Point changes in a nanobody against an Actinomadura anti-anti-sigma factor

The surface this nanobody covers lies mostly toward the C-terminal end of its target, an anti-anti-sigma factor from Actinomadura. It takes in a short strand, the helices around it and the tail of the chain, and mixes aromatic and aliphatic side chains with exposed backbone groups.

Target sequence: MTTGPVLEEQLGQAAELARAAVLVDLAAVEFLDAGGLRVLVRWHLALTRQGVPLVLCGATGRATRAMQITGLDQVLYVRPDIEQAMHWLDHG

Starting nanobody: QVQLQESGGGLVQAGGSLRLSCAASGSDVSLFKMTWYRQAPGKQREWVATMLPGGNTRYASSVEGRFTLSRDNAKNTVYLQMNSLKPEDTAVYYCNLERSFTDYWGQGTQVTVSS

Here is the predicted structure of the unmutated complex.
Amino acid sequence: MTTGPVLEEQLGQAAELARAAVLVDLAAVEFLDAGGLRVLVRWHLALTRQGVPLVLCGATGRATRAMQITGLDQVLYVRPDIEQAMHWLDHG
Amino acid sequence: QVQLQESGGGLVQAGGSLRLSCAASGSDVSLFKMTWYRQAPGKQREWVATMLPGGNTRYASSVEGRFTLSRDNAKNTVYLQMNSLKPEDTAVYYCNLERSFTDYWGQGTQVTVSS
Repeated sequence: MTTGPVLEEQLGQAAELARAAVLVDLAAVEFLDAGGLRVLVRWHLALTRQGVPLVLCGATGRATRAMQITGLDQVLYVRPDIEQAMHWLDHG
Repeated sequence: QVQLQESGGGLVQAGGSLRLSCAASGSDVSLFKMTWYRQAPGKQREWVATMLPGGNTRYASSVEGRFTLSRDNAKNTVYLQMNSLKPEDTAVYYCNLERSFTDYWGQGTQVTVSS
């Protein structure tokens, strides 16, 4: 009996059943430059294709302003803290 | 400029069905949180159903099991299939596209369920 094929199947089933959201806490991020913004947009697009919402929280005023200036606040979801991000995921 | 256009409302007898449409332009519905709200005369606006970015759905308890959200990405349109309609479902239904700091709303479509 081989465990590899069974483990691979079980991991595939778990991944297919995953409905988790990804929350990114930006509280420790003092400066968010263009490179960092591009990474966040890329993750948003990739996770959206997988059916997994991406929510940012705890952004500083500088990080928030950087997203507003670039227009990325029109793409990325930002909530003030983890609790409000969780509420956002659960209803309207 | 994001624009939302609701359609599909009308008069229907209790137990009947309607499908509401929300066609969007200027924004990709699959990347944003799309929500239906409703407002009956003299009442506060009520959350009905939400499609999260990526397609997962949430429903108010009053409509769960009767209403179903779906999406057609080629038409950039979100649908609310409403089955087993009741007189208390009578309301103006509004489509919302939420961005982080700005909401966009349609004009509303009237649903009237007669007994």

Residues are numbered sequentially along each chain, without an antibody numbering scheme. All structures here are predictions, and each effect is a computed assessment of the interface rather than a measurement. Every mutant is made from, and compared with, the best design so far, called the incumbent.

Mutant 1. Arg99Pro replaces a CDR3 arginine that hydrogen bonds to the target's Gln74 and lies against it. The mutant scores below the starting design and cannot be placed reliably on the target. Proline has no side-chain donor and constrains the backbone, and either property could unsettle this contact.

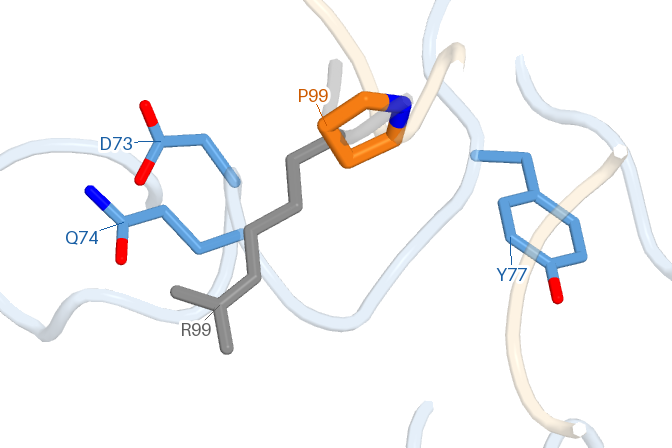
Arg99Pro near target Asp73, Gln74 and Tyr77, with the old side chain in gray, the new one in orange and target residues in blue. In every panel, a dashed line is a polar contact in that particular model; the text counts only contacts that most of the models share.

Mutant 2. Lys33Ile + Leu52Ile alters CDR1 and CDR2. Lys33 rests against target Tyr77 and Trp88, bonds to Tyr77 through its own backbone, and hydrogen bonds to the backbone of target Trp88 and His91. Leu52 touches target Leu89. Predicted binding is reduced, and the docking becomes uncertain. Isoleucine cannot reproduce the lysine's side-chain bonds, a plausible cost, although the two changes are not separated here.

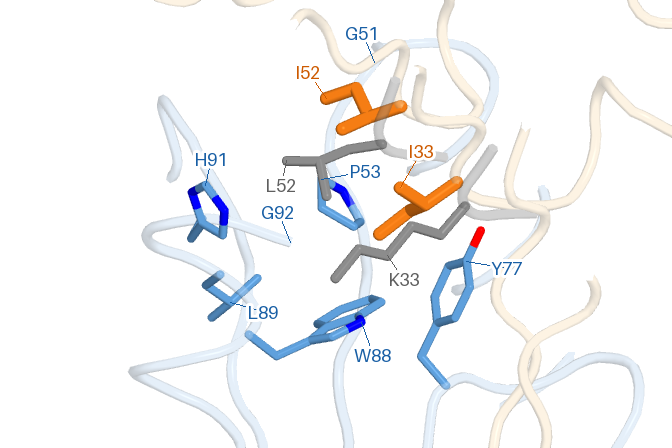
Lys33Ile + Leu52Ile with nearby target residues, including Tyr77, Trp88, Leu89 and His91.

Mutant 3. Leu31Met changes a CDR1 leucine that sits against Leu45 and Thr48 on a target helix. Computed binding goes down, with no dependable placement of the nanobody. Methionine is also hydrophobic, so the site may need the compact, branched shape of leucine as well as its nonpolar character.

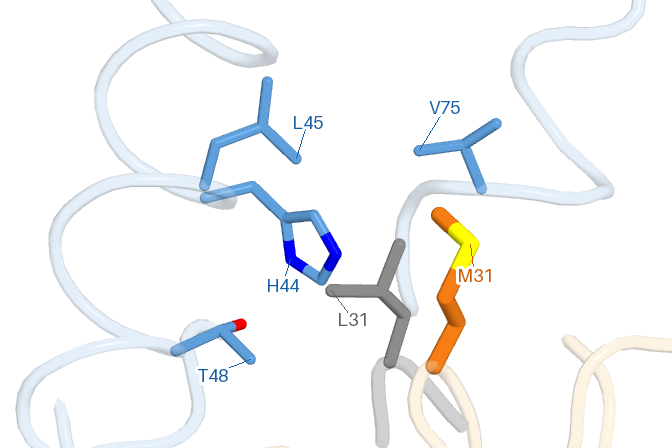
Leu31Met beside target His44, Leu45, Thr48 and Val75.

Mutant 4. Glu98Asn shortens and neutralizes a CDR3 residue that hydrogen bonds to target Trp88 and, through its backbone, to target Tyr77. Predicted binding is essentially unchanged. Asn98 makes both bonds, which suggests that the negative charge is dispensable. The starting design remains the incumbent.

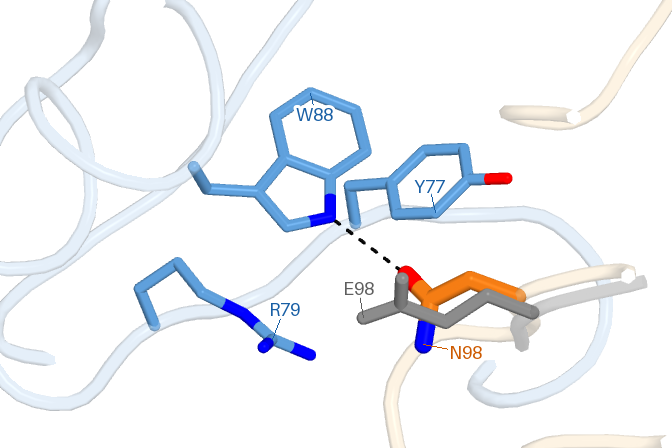
Glu98Asn beside target Tyr77, Arg79 and Trp88.

Mutant 5. Thr35Asn changes a CDR1 residue that only grazes Gly92, the last residue of the target. The modelled interface improves greatly, and this mutant becomes the incumbent. Asn35 is no more engaged with Gly92 than threonine was, so its own contacts do not explain the gain. Elsewhere, nanobody Leu52 now meets target Trp88 and nanobody Arg58 forms a salt bridge with target Asp90, while Glu98 loses its bond to Trp88. The effect may be indirect, through a small shift in how the nanobody sits.

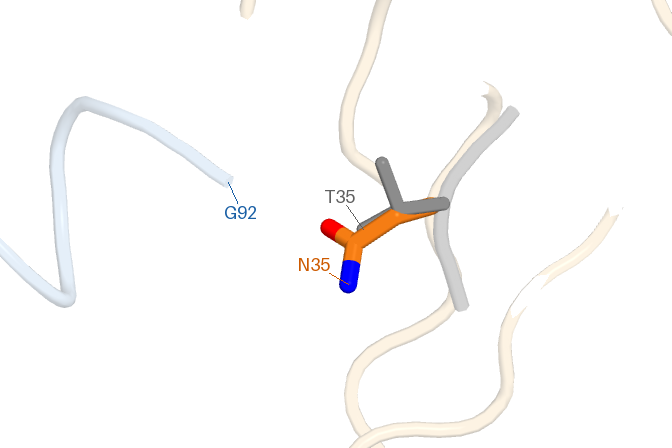
Thr35Asn next to target Gly92.

Mutant 6. Asn56Ser + Glu98Thr shortens two side chains. In the incumbent, Asn56 of CDR2 merely brushes target Ala20 and Gly51, and Glu98 retains its backbone bond to target Tyr77. This pair scores far below the incumbent and leaves the binding mode unresolved. Since asparagine was tolerated at position 98, shortening alone is an unlikely cause there. Threonine's branching near the backbone or the loss of Asn56 could be responsible.

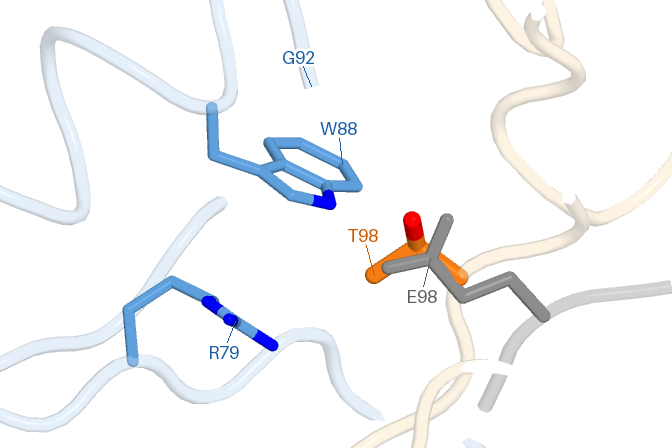
Glu98Thr with target Arg79, Trp88 and Gly92.

Mutant 7. Ser100Thr adds a methyl group to a CDR3 serine that hydrogen bonds to the backbone of target Leu76 and Val78. Computed binding goes up, and the change joins Thr35Asn in the incumbent. Thr100 keeps both bonds and adds nonpolar contact with Val78, probably because the methyl fills space while the hydroxyl stays in position. Nanobody Phe101 also reaches target Gln68, although Arg99 gives up its bond to the side chain of target Gln74.

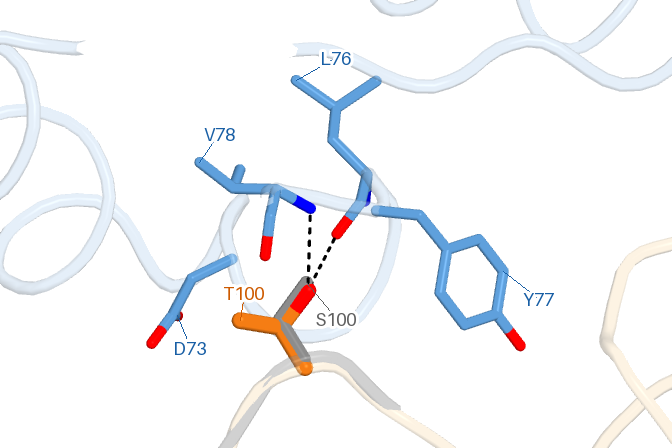
Ser100Thr alongside target Asp73, Leu76, Tyr77 and Val78.

Mutant 8. Arg99Gln replaces the CDR3 arginine, which now leans on target Gln74 and bonds to its backbone. Predicted binding is sharply reduced, and no trustworthy complex emerges. Glutamine can donate hydrogen bonds and lacks proline's backbone constraint, so the two results together point to a need for arginine's reach or positive charge.

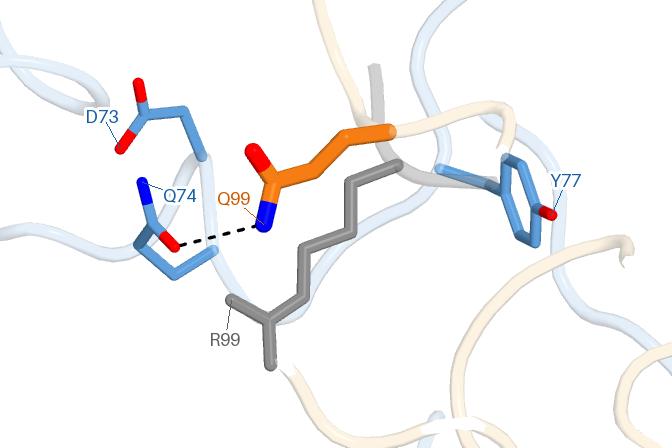
Arg99Gln near target Asp73, Gln74 and Tyr77.

Mutant 9. Thr50Tyr + Pro53Tyr puts two aromatic rings into CDR2. Thr50 has only marginal contact with target His91 and Gly92, while the nanobody's Pro53 nestles against the target's Pro53, Tyr77 and Trp88. The modelled interface deteriorates severely, to the point that the nanobody's position is uncertain. Either tyrosine may be too bulky, and removing proline could also loosen the loop.

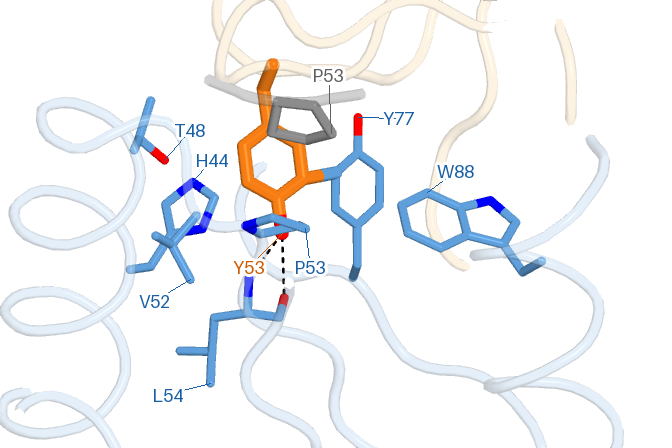
The nanobody's Pro53Tyr among target residues including Pro53, Tyr77 and Trp88.

Mutant 10. Phe32Tyr + Glu98Arg changes two neighbors of target Tyr77: Phe32 in CDR1 lies against it, and Glu98 bonds to it through the backbone. The mutant scores below the incumbent. Tyr32 touches target Val75 and Tyr77 and bonds to the backbone of target Gln74. Arg98 keeps the Tyr77 bond and extends to touch and hydrogen bond to target Gly92, with which framework Tyr37 loses contact. The contacts do not readily explain the decline, and they show that added hydrogen bonds need not make a better design.

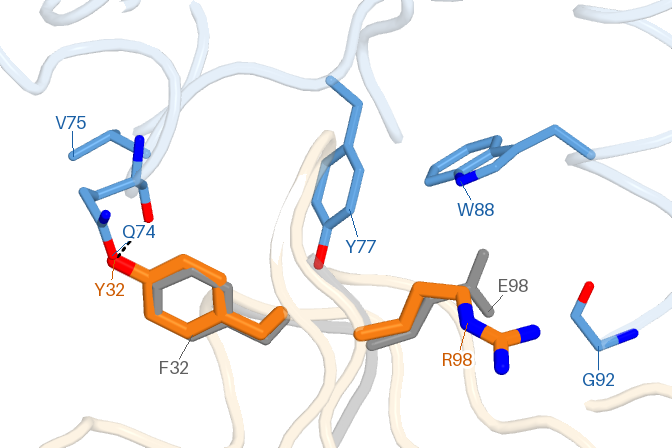
Phe32Tyr + Glu98Arg with target Gln74, Val75, Tyr77, Trp88 and Gly92.

Mutant 11. Leu31Tyr + Arg99Ser enlarges one residue and shrinks another. Leu31 contacts target Leu45 and Thr48 and makes a backbone bond to target His44, while Arg99 engages target Gln74. Computed binding falls steeply, and the model finds no convincing arrangement. Both positions have already fared poorly with single changes, so either could account for this.

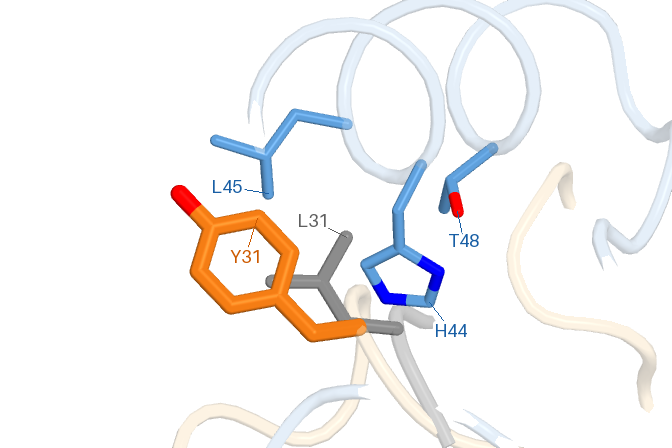
Leu31Tyr beside target His44, Leu45 and Thr48.

Mutant 12. Lys33Phe puts a ring in place of the CDR1 lysine that runs past target Tyr77 and Trp88 and bonds to the backbone of Trp88 and His91. Predicted binding is greatly reduced, with no reliable docking. Aromatic neighbors might seem to suit phenylalanine, but like isoleucine it has no polar tip. The site appears to need both lysine's slender hydrocarbon stem and its amino group.

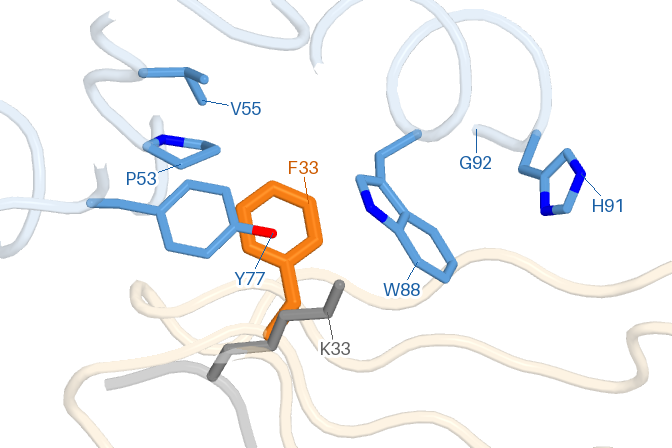
Lys33Phe among target residues including Tyr77, Trp88, His91 and Gly92.

Mutant 13. Asn35Thr + Thr100Asn restores the original residue at position 35, where asparagine skims target Gly92, and replaces the threonine that touches target Val78 and bonds to the Leu76 and Val78 backbone. The result scores far below the incumbent. Thr35 still hardly meets Gly92. Asn100 keeps its Val78 contacts, loses the Leu76 bond, and gains contact with target Tyr77 and bonds to target Arg79. Elsewhere, Glu98 forms a salt bridge with Arg79, but the nanobody's Leu52 and Phe101 part from target Trp88 and Gln68, respectively. Undoing the gain of mutant 5 probably contributes, which leaves the effect of Asn100 itself unknown.

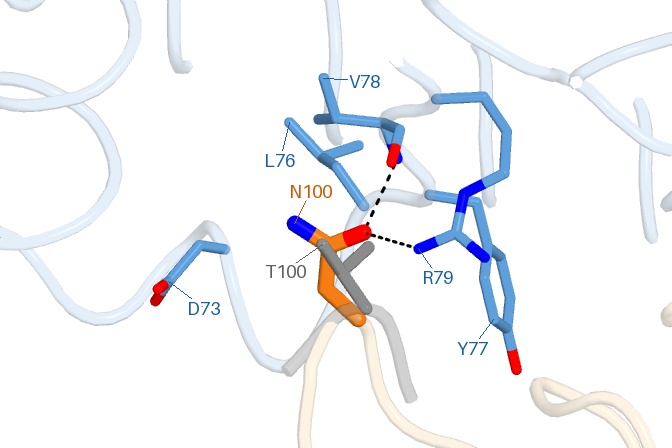
Thr100Asn alongside target Asp73, Leu76, Tyr77, Val78 and Arg79.

Mutant 14. Ser30Leu + Gly54Thr enlarges two residues at the rim. Ser30 in CDR1 just reaches target Thr48, and Gly54 in CDR2 lightly touches target Thr48 and Gly51. The modelled interface deteriorates badly, and the orientation of the nanobody is left in doubt. Glycine may provide a backbone turn or clearance that threonine cannot, but the leucine is not tested separately.

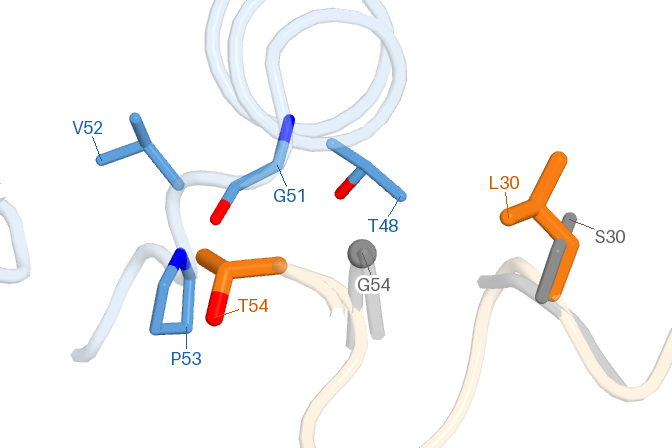
Gly54Thr and Ser30Leu, laid onto the earlier design's pose, near target Thr48, Gly51, Val52 and Pro53.

Mutant 15. Asn35His introduces a ring at the CDR1 position that has only glancing contact with target Gly92. Computed binding goes down sharply, and no credible placement is found. Asparagine thus outperforms both threonine and histidine. A fairly exact size and polarity may be needed, though the sparse contacts do not reveal why.

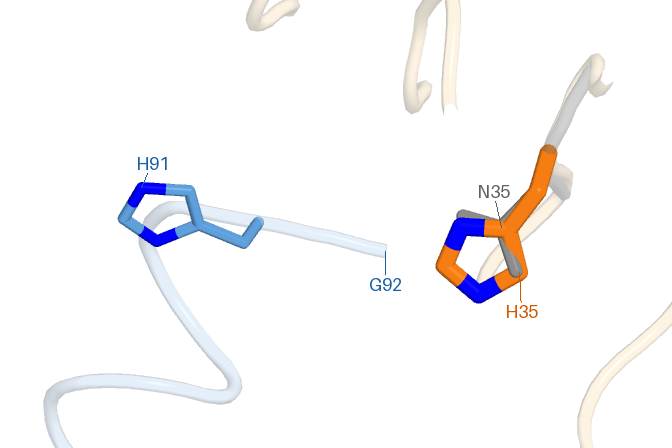
Asn35His, laid onto the earlier design's pose, near target His91 and Gly92.

Mutant 16. Leu31Asp brings a charge to the CDR1 position that rests on target Leu45 and Thr48 and bonds through its backbone to target His44. Predicted binding is heavily reduced, and the complex is poorly defined. Burying a carboxylate against this largely nonpolar patch is likely to be costly. Together with the methionine result, this suggests that both shape and hydrophobicity matter.

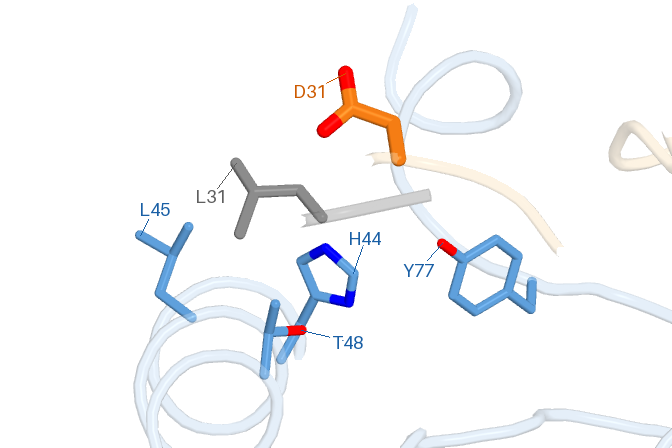
Leu31Asp beside target His44, Leu45, Thr48 and Tyr77.

Mutant 17. Pro53Glu replaces the CDR2 proline that fits against the target's Pro53, Tyr77 and Trp88. This mutant scores well below the incumbent, a large drop that leaves its docking uncertain. Glutamate, like the tyrosine tried earlier, is longer and more polar than proline and does not restrain the loop. A compact, rigid residue probably suits this cluster of rings.

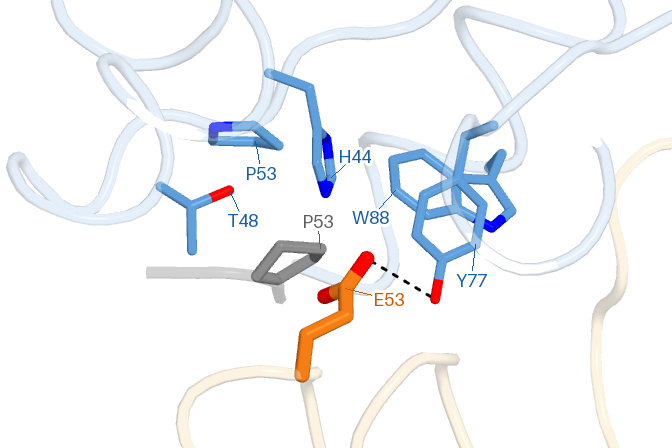
The nanobody's Pro53Glu near target His44, Thr48, Pro53, Tyr77 and Trp88.

Mutant 18. Ser30Phe + Phe32Gln adds one ring to CDR1 and removes another. Ser30 has only slight contact with target Thr48, and Phe32 lies against target Tyr77. The modelled interface improves, and both changes are kept. Phe30 spreads over target Thr48 and Arg49, while Gln32 hydrogen bonds to Tyr77. Nanobody Arg99 regains its bond to the side chain of target Gln74, and Phe101 reaches target Thr64. Wider coverage of the helix and a polar partner for Tyr77 could each help, but neither change can be credited alone.

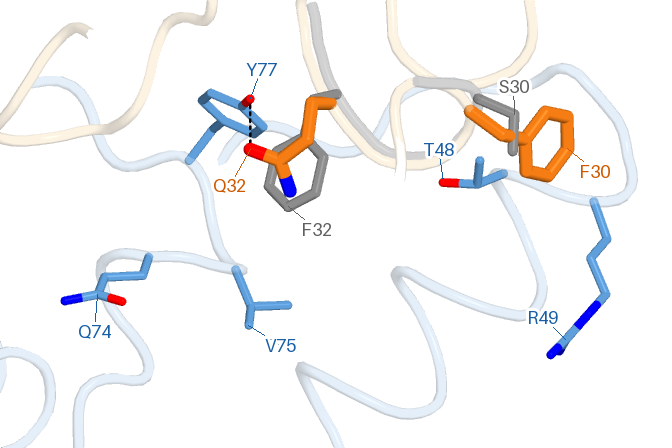
Phe32Gln and Ser30Phe with target Thr48, Arg49, Gln74, Val75 and Tyr77.

The best design overall is mutant 18, which carries Ser30Phe + Phe32Gln + Thr35Asn + Ser100Thr. It scores far above the starting nanobody, and its interface is predicted with confidence.

Final nanobody: QVQLQESGGGLVQAGGSLRLSCAASGSDVFLQKMNWYRQAPGKQREWVATMLPGGNTRYASSVEGRFTLSRDNAKNTVYLQMNSLKPEDTAVYYCNLERTFTDYWGQGTQVTVSS

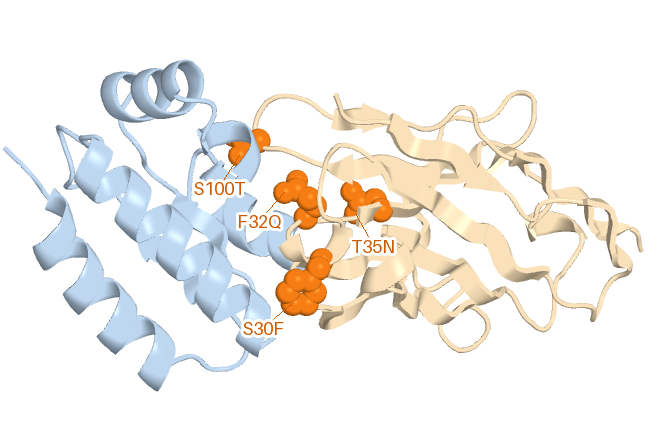
The whole final complex, with the target in pale blue, the nanobody in pale orange and side chains that differ from the start as orange spheres.

The predictions favor a binder centered on target Tyr77 and Trp88. Against these rings they prefer lysine at nanobody position 33, whose tip can reach the target backbone, and a compact proline at position 53. Along the neighboring stretch of the target, they favor arginine at nanobody position 99 for Gln74 and threonine at 100, which combines backbone hydrogen bonds with nonpolar contact at Val78. Position 98 bonds to Tyr77 through its backbone and accepted asparagine in place of glutamate.

On the helix bearing target Leu45 and Thr48, leucine is the preferred residue at nanobody position 31, and the flanking Phe30 and Gln32 are favored as a pair. Near the target's tail, asparagine at nanobody position 35 gives the largest predicted gain despite little direct contact. Nanobody Tyr37, Trp47, Leu52 and Arg58 cover that end of the target in the final model.

The predictions argue against trading Lys33 for a hydrophobic residue, shortening or neutralizing Arg99, replacing Leu31 even with methionine, and putting glutamate at position 53 or histidine at 35. They also warn against judging a change by its new hydrogen bonds, since the favored designs keep the central contacts intact while adding to them.